# Redesigning a minibinder against an archaeal HicA toxin

The target is an archaeal HicA family toxin from a type II toxin-antitoxin system.

Target sequence: MSRLVPLNYGKVIKALSKIGYVVNHQRGSHLVMYPENKDKYVSLFRNRNPEYMVVVPAHKPIGRGMVRTIISEIALSVEEFSQLL

Starting minibinder sequence: QDPFEDPEDREAVEYYLKELGLEDTPEMRAAVREGVAELSAEGIDLEEYRIYLAVRRARRRLRRRRQ

Backbone model:
């Protein structure tokens, strides 16, 4: 049974990079990410409609609710996202 | 609170509307205000991140009305 825990933002960035998102720029305490390599996402997860822009708060940690929000933006389950950590 | 009365929040709204390719119309502004109020009622107080979330909610709300 997968459970969400608070995560430092660097771990979230690293997970998102495994599916092709990269940090494009920073706004204050938030990192704006876009999928530079969408093929990574498609090769791992088919028939999904992830957001083009994902915003990650640069927090240590990011609370469970916000982690869940980010996961929903990339159209994954908690279990699928956990495999990227 | 009305995000269009706070210069920092207003700038954030304009930024996210532009980045998401959304038009800045009176209808959109009303939807963004509604989104901010909803997030506040849910206890979400994440500074500028709440503006990002509110703009996303406004986009979804307006897409449903236009269908």
């Amino acid at each position: 049974m997968s459970r969400l825990v608070p995560l430092n933002y660097g771990k979230v960035i690293k997970a998102l990079s495994k599916i092709g998102y990269v940090v494009n720029h920073q706004r204050g305490s938030h990192l704006v990410m876009y999928p530079e390599n969408k093929d990574k996402y498609v090769s791992l997860f088919r028939n999904r409609n992830p957001e083009y822009m994902v915003v990650v708060p640069a927090h240590k940690p990011i609370g469970r609710g916000m982690v869940r929000t980010i996961i929903s933006e990339i159209a994954l389950s908690v279990e699928e996202f956990s495999q990227l950590l | 609170q009305d995000p269009f009365e706070d210069p920092e929040d207003r700038e954030a709204v304009e930024y996210y509307l532009k980045e998401l390719g959304l038009e800045d119309t009176p209808e959109m502004r009303a939807a963004v205000r509604e989104g901010v109020a909803e997030l506040s009622a849910e206890g979400i107080d994440l500074e500028e991140y709440r503006i990002y979330l509110a703009v996303r909610r406004a986009r979804r709300r307006l897409r449903r009305r236009r269908q």

Every structure, gain, loss and tie described here is computed rather than measured.

## 1. Glu11Asn

Binder Glu11, in helix 1, forms a salt bridge with target Arg27. In silico, the Glu11Asn candidate's affinity is about level with that of the starting design, which remains the parent sequence. Asn11 hydrogen bonds to the same arginine, suggesting that a neutral polar group is enough here.

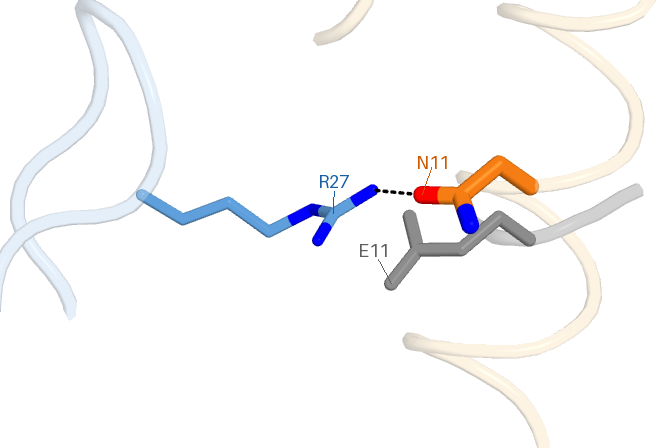
Glu11Asn beside target Arg27, with the old side chain gray, the new one orange and the target's residues blue. Throughout, dashed lines are the polar contacts of just the one model drawn; a bond that most other predictions lack is treated as absent in the text.

## 2. Arg56Lys

In helix 3, binder Arg56 makes salt bridges with target Glu51 and Glu73. With Arg56Lys, predicted binding goes up, and the swap joins the parent sequence. Lysine keeps those bridges and hydrogen bonds to the backbone of target Met53, while binder Tyr52 bonds to that of target Val55. The shorter side chain may let the helix settle against the target's strand.

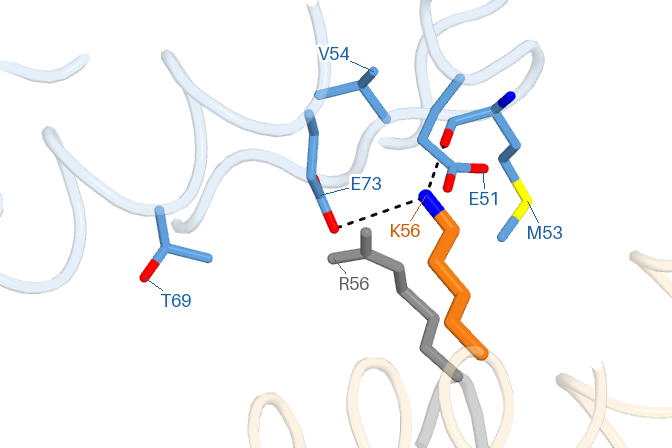
Arg56Lys with target Glu51, Met53 and Glu73.

## 3. Tyr49Asp

Binder Tyr49, in helix 3, rests against target His30, Val55, Pro57 and Met66 and hydrogen bonds to the Val55 backbone. If it becomes aspartate, the binder is expected to bind far less strongly, and the swap is dropped. No reliable bound arrangement emerges. A small, charged group is probably a poor cover for this largely nonpolar patch.

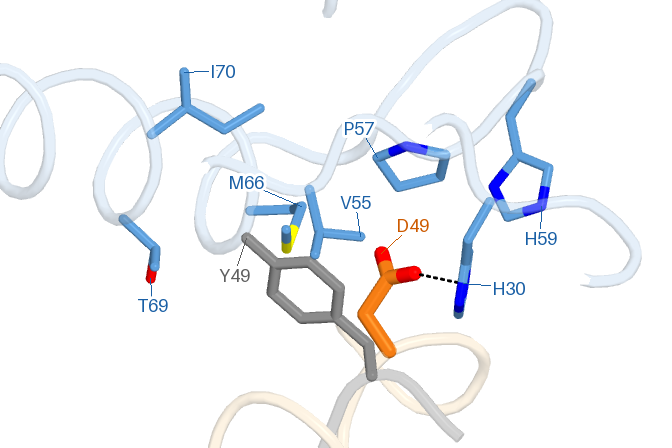
Tyr49Asp among target His30, Val55, Pro57 and Met66.

## 4. Tyr49Trp

The same tyrosine, lying over target Pro57 and Met66, now becomes tryptophan. Once Tyr49Trp is in the sequence, predicted affinity is higher, and the swap is kept. Trp49 gives up the contacts with target His30 and Val55, but holds Pro57 and Met66 and reaches Thr69. Its broader ring plausibly buries more of the patch.

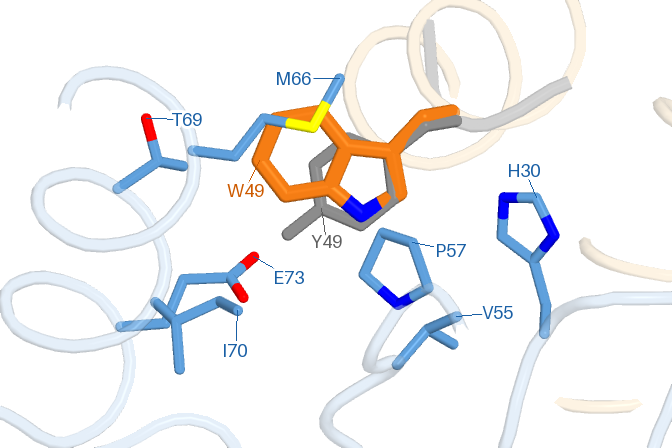
Tyr49Trp with target Pro57, Met66 and Thr69.

## 5. Leu20Trp

Binder Leu20, in helix 1, leans on target Met53. Leu20Trp is predicted to leave the binder far less able to bind, so leucine stays. Tryptophan still meets the methionine, but surrounding contacts shift: some form, while binder Tyr52 loses target Met53 and binder Glu19 no longer lies snugly against target Tyr34. The extra bulk may disturb its neighbors.

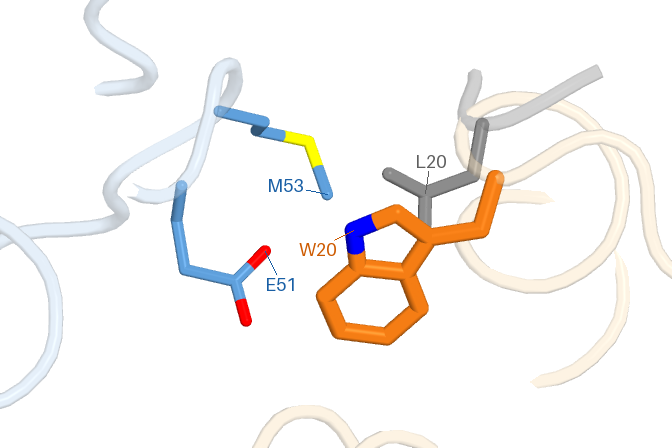
Leu20Trp near target Glu51 and Met53.

## 6. Ala12Gln

Binder Ala12, in helix 1, only grazes target Arg27. The Ala12Gln candidate is modelled as associating far less readily than the parent sequence and is set aside. Glutamine adds little contact itself. Although hydrogen bonds appear elsewhere, binder Glu48 loses its salt bridge to target Arg27, and binder Leu53 leaves target Thr69. A longer side chain here may shift how the binder sits.

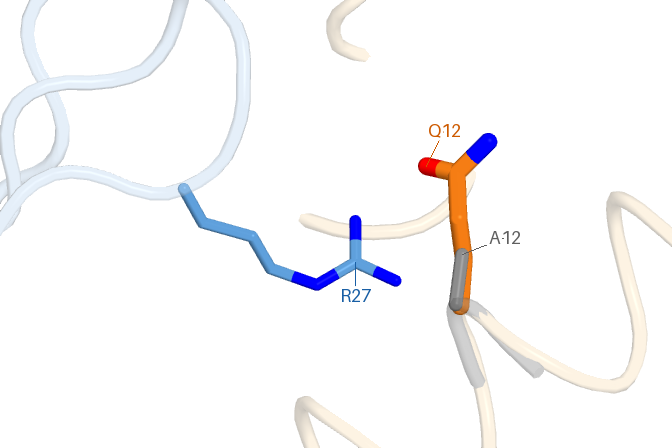
Ala12Gln next to target Arg27.

## 7. Tyr15Thr + Trp49Ser

Binder Tyr15, in helix 1, hydrogen bonds to target His25 and lies along Arg27, while binder Trp49 covers target Pro57, Met66 and Thr69. In silico, this candidate's affinity declines sharply, and neither swap is kept. The binder cannot be placed with confidence. Losing both aromatic rings probably removes too much contact surface, though the share of each is unknown.

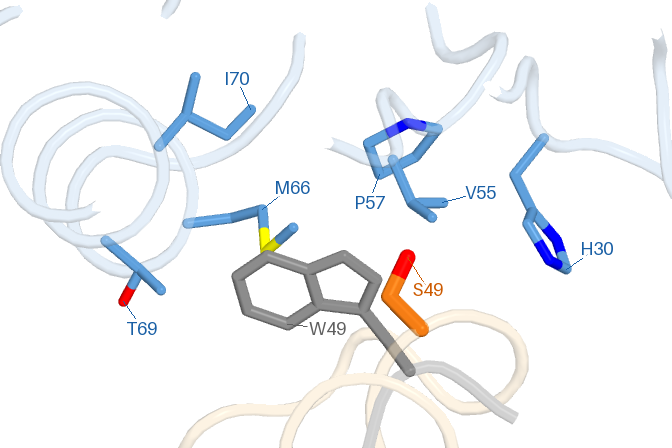
The Trp49Ser swap with target Pro57, Met66 and Thr69.

## 8. Glu48Arg

Binder Glu48, in helix 3, sits against target Arg27 and His30, forming a salt bridge with the arginine. With Glu48Arg, predicted binding goes down, and the parent sequence stands. Arg48 loses the bridge and only brushes the histidine. New hydrogen bonds, from binder Tyr16 to target His30 and from binder Glu47 to target Ser29 and His30, may cushion the loss.

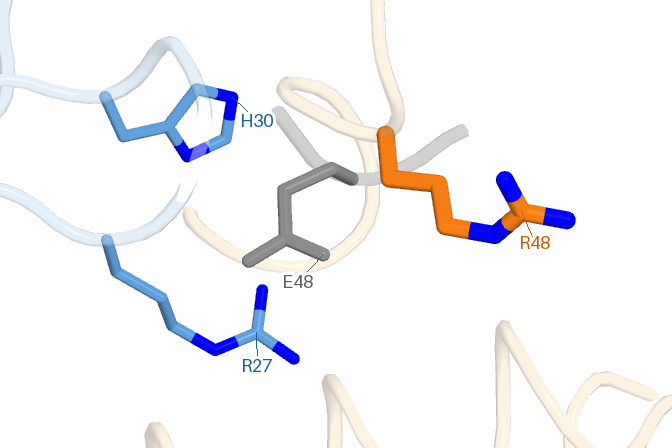
Glu48Arg beside target Arg27 and His30.

## 9. Glu48Leu

Here the glutamate paired with target Arg27 becomes a nonpolar leucine. If the binder carries Glu48Leu, it is expected to bind far less strongly, so the swap is dropped. Leu48 scarcely reaches target His30, and binder Glu19 loses its close fit with target Tyr34. This parent sequence seems to rely on polar contacts around target Arg27 and His30, which leucine cannot supply.

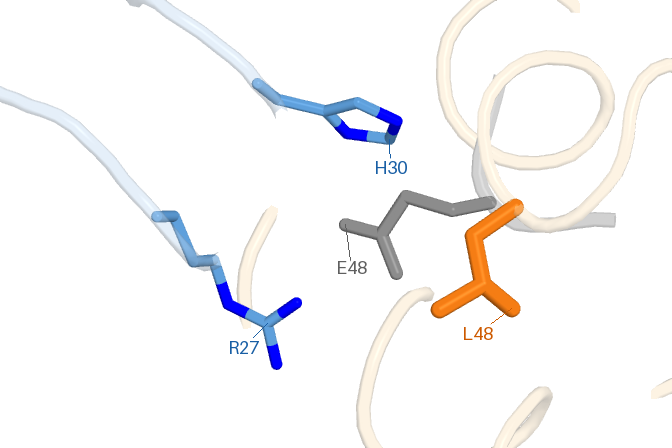
Glu48Leu beside target Arg27 and His30.

## 10. Tyr16Arg + Arg59Tyr

Binder Tyr16, in helix 1, touches target Met53, and binder Arg59, in helix 3, forms a salt bridge with target Glu51. Once both swaps are in the sequence, predicted affinity is much lower, and neither is retained. The modelled complex is too uncertain to read. Placing a charge beside methionine, removing a charge pair, or both could be responsible.

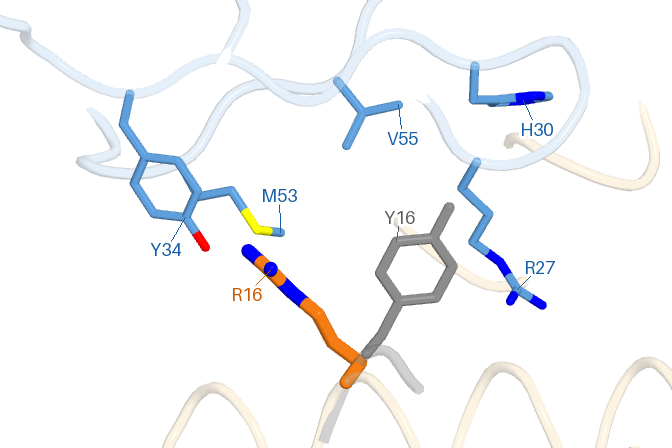
Tyr16Arg laid onto the parent sequence's pose, near target Tyr34, Met53 and Val55.

## 11. Leu20Phe

Binder Leu20, in contact with target Met53, now becomes phenylalanine. The swap is predicted to leave the binder much less able to bind and is discarded. The ring still touches the methionine, but packing is lost between binder Glu19, Glu48 and Leu53 and target Tyr34, His30 and Thr69, respectively. As with tryptophan, an aromatic ring appears too bulky here.

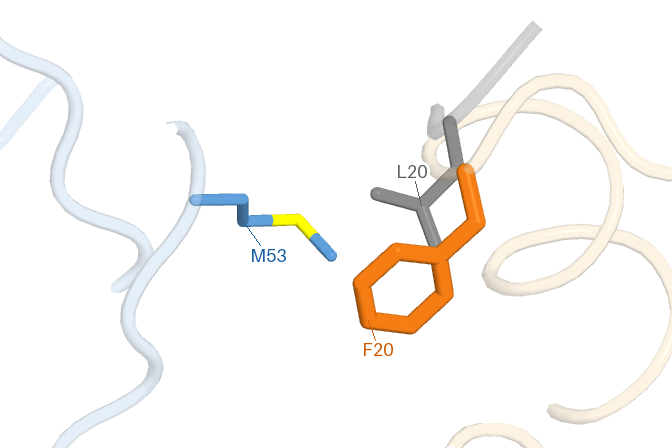
Leu20Phe against target Met53.

## 12. Leu46Glu

Binder Leu46, in the loop before helix 3, lies against target His59 and Met66. With Leu46Glu, computed binding goes up, and the swap enters the parent sequence. Glu46 trades those contacts for a hydrogen bond to target His30. A loop position near histidines and solvent may suit a polar side chain better than a greasy one.

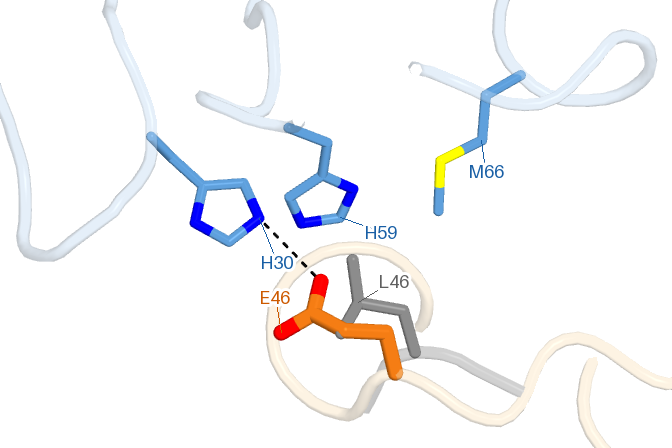
Leu46Glu with target His30, His59 and Met66.

## 13. Leu20Asn + Glu48Tyr

Binder Leu20 meets target Met53, and binder Glu48 pairs with target Arg27. If both swaps are made, the binder is expected to bind far less strongly, so the parent sequence is unchanged. Asn20 hardly reaches the methionine, while Tyr48 lacks the salt bridge and only skims target His30. Either loss could explain the decline.

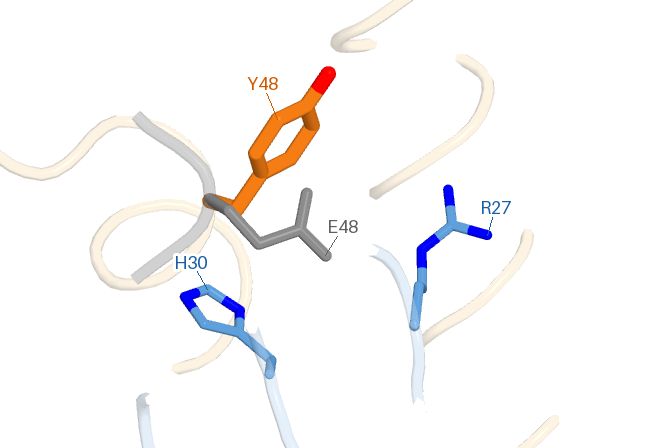
The Glu48Tyr swap near target Arg27 and His30.

## 14. Glu48Thr + Tyr52Val

Binder Glu48 bridges to target Arg27. One turn along helix 3, binder Tyr52 contacts target Met53, Val55 and Glu73, hydrogen bonding to Glu73 and the Val55 backbone. Once these swaps are in, predicted affinity is far lower, and both are dropped.

Thr48 hydrogen bonds to target His30, while binder Glu46 loses its bond there. Val52 touches only target Val55, and binder Lys56 loses its bridge to target Glu51. Valine's short reach and lack of a hydroxyl are plausible causes, but the swaps cannot be judged separately.

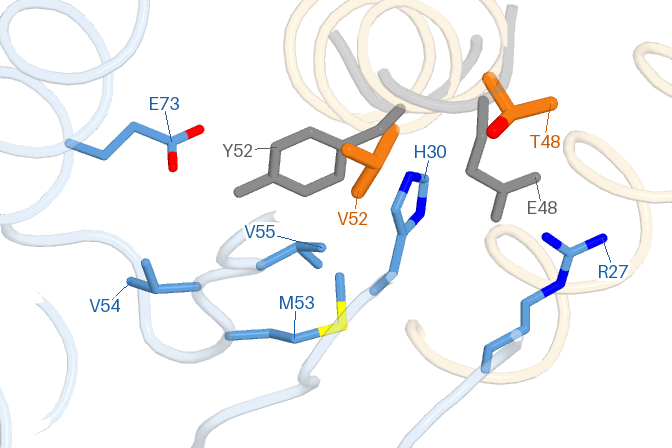
Glu48Thr + Tyr52Val with target Arg27, His30, Met53, Val55 and Glu73.

## 15. Gly35Ala + Lys56Asn

Binder Gly35, in helix 2, makes no lasting contact with the target. Binder Lys56 pairs with target Glu51 and Glu73 and bonds to the Met53 backbone. This candidate is modelled as associating more readily than the parent sequence, and both swaps carry forward.

Asn56 keeps the backbone bond, touches target Glu51 and hydrogen bonds to Glu73. Binder Trp49 gains target His30 and a bond to the Val55 backbone, and binder Tyr52 reaches target Val54. Binder Glu19 loses some packing, however, and binder Glu46 loses its bond to target His30. Ala35 still has no regular target partner. Alanine may steady its helix and asparagine may allow a closer fit, but neither can be credited alone.

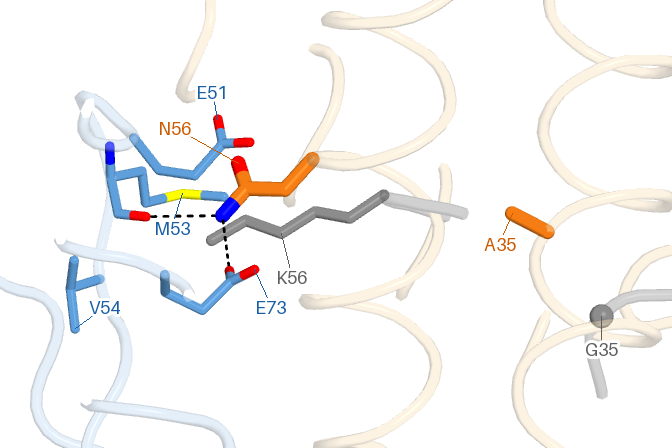
Gly35Ala + Lys56Asn, shown with target Glu51, Met53, Val54 and Glu73.

## 16. Glu48Leu

Binder Glu48 still forms its salt bridge with target Arg27 in the current parent sequence. In silico, the Glu48Leu candidate's affinity is roughly on par with that parent's, and glutamate stays. Leu48 again makes only glancing contact with target His30, but binder Glu46 regains its hydrogen bond to that histidine. This bond, unavailable in candidate 9, or the more extensive contacts of binder Trp49 may explain why a once costly swap is now tolerated.

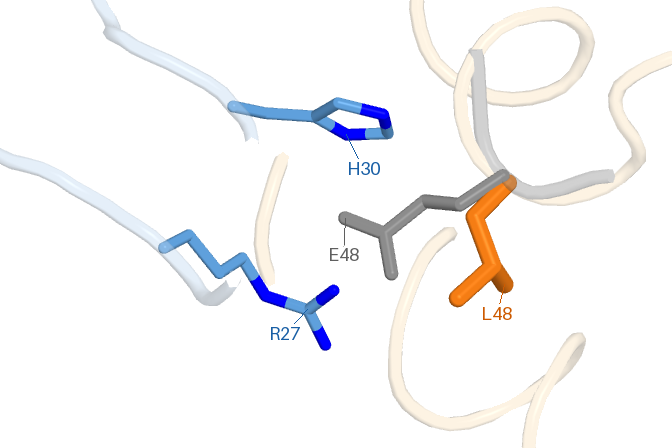
Glu48Leu with target Arg27 and His30.

## 17. Trp49Thr

Binder Trp49 now spans target His30, Val55, Pro57, Met66, Thr69 and Ile70 and bonds to the Val55 backbone. Trp49Thr is predicted to leave the binder far less able to bind, so tryptophan stays. Threonine hydrogen bonds to target His30 but rests only on Met66, and binder Tyr52 loses target Met53. A small side chain apparently cannot fill this site.

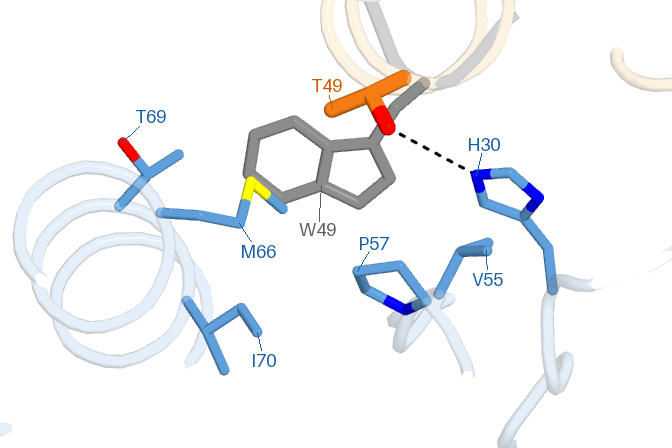
Trp49Thr among target His30, Val55, Pro57, Met66, Thr69 and Ile70.

## 18. Leu53Glu

Binder Leu53, in helix 3, sits against target Thr69 and Glu73. With Leu53Glu, predicted binding goes down steeply, and the swap is rejected. The new glutamate still touches target Thr69 but brings a negative charge close to Glu73, which loses its hydrogen bond from binder Asn56. Repulsion between the carboxylates is the likely cause.

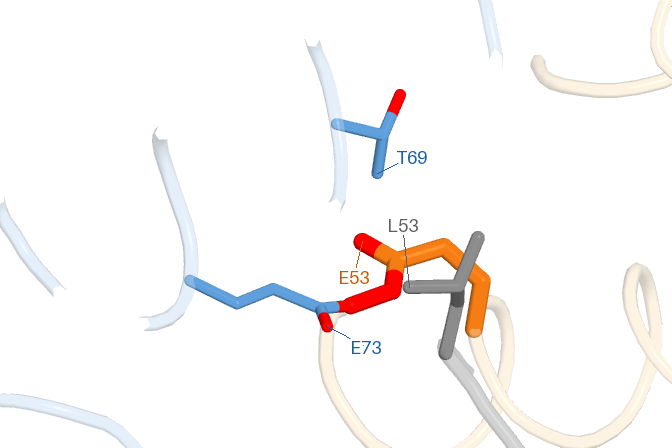
Leu53Glu beside target Thr69 and Glu73.

## The final design and what the predictions favor

Candidate 15 is the best overall, carrying Gly35Ala + Leu46Glu + Tyr49Trp + Arg56Asn relative to the start. Its predicted binding is far better than the starting design's, and its interface is modelled with confidence.

Final sequence: QDPFEDPEDREAVEYYLKELGLEDTPEMRAAVREAVAELSAEGIDEEEWRIYLAVNRARRRLRRRRQ

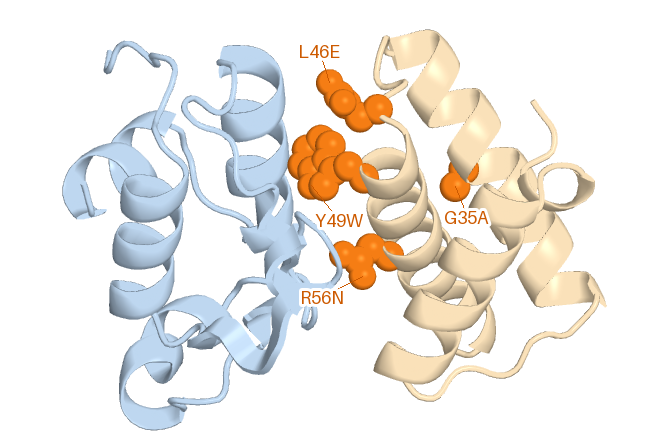
The final complex, with the target pale blue, the binder pale orange and the side chains that differ from the start as orange spheres.

The predictions favor an interface built around binder helix 3. Position 49 calls for a large aromatic, with tryptophan the best tried, over the target patch around Pro57 and Met66. Binder Tyr52 links the target's Met53 to Val55 strand with Glu73, although it is never swapped alone. Binder position 53 suits uncharged leucine. At position 56, the favored designs use lysine or asparagine to hydrogen bond to the target's Met53 backbone, so a positive charge seems optional.

Binder helix 1 supplies the flank: Tyr15 meets target His25 and Arg27, Glu19 bonds to target Tyr34, and Tyr16 and Leu20 cover target Met53. The predictions prefer a small residue at binder position 12 and leucine over aromatics at 20. Near target Arg27 and His30, they favor glutamates at binder positions 46 and 48, though Glu48 can give way to leucine in the final design.

The changes to avoid, on these predictions, are small polar residues at binder position 49, extra bulk at 12 or 20, arginine at 48, and a negative charge at 53, next to target Glu73.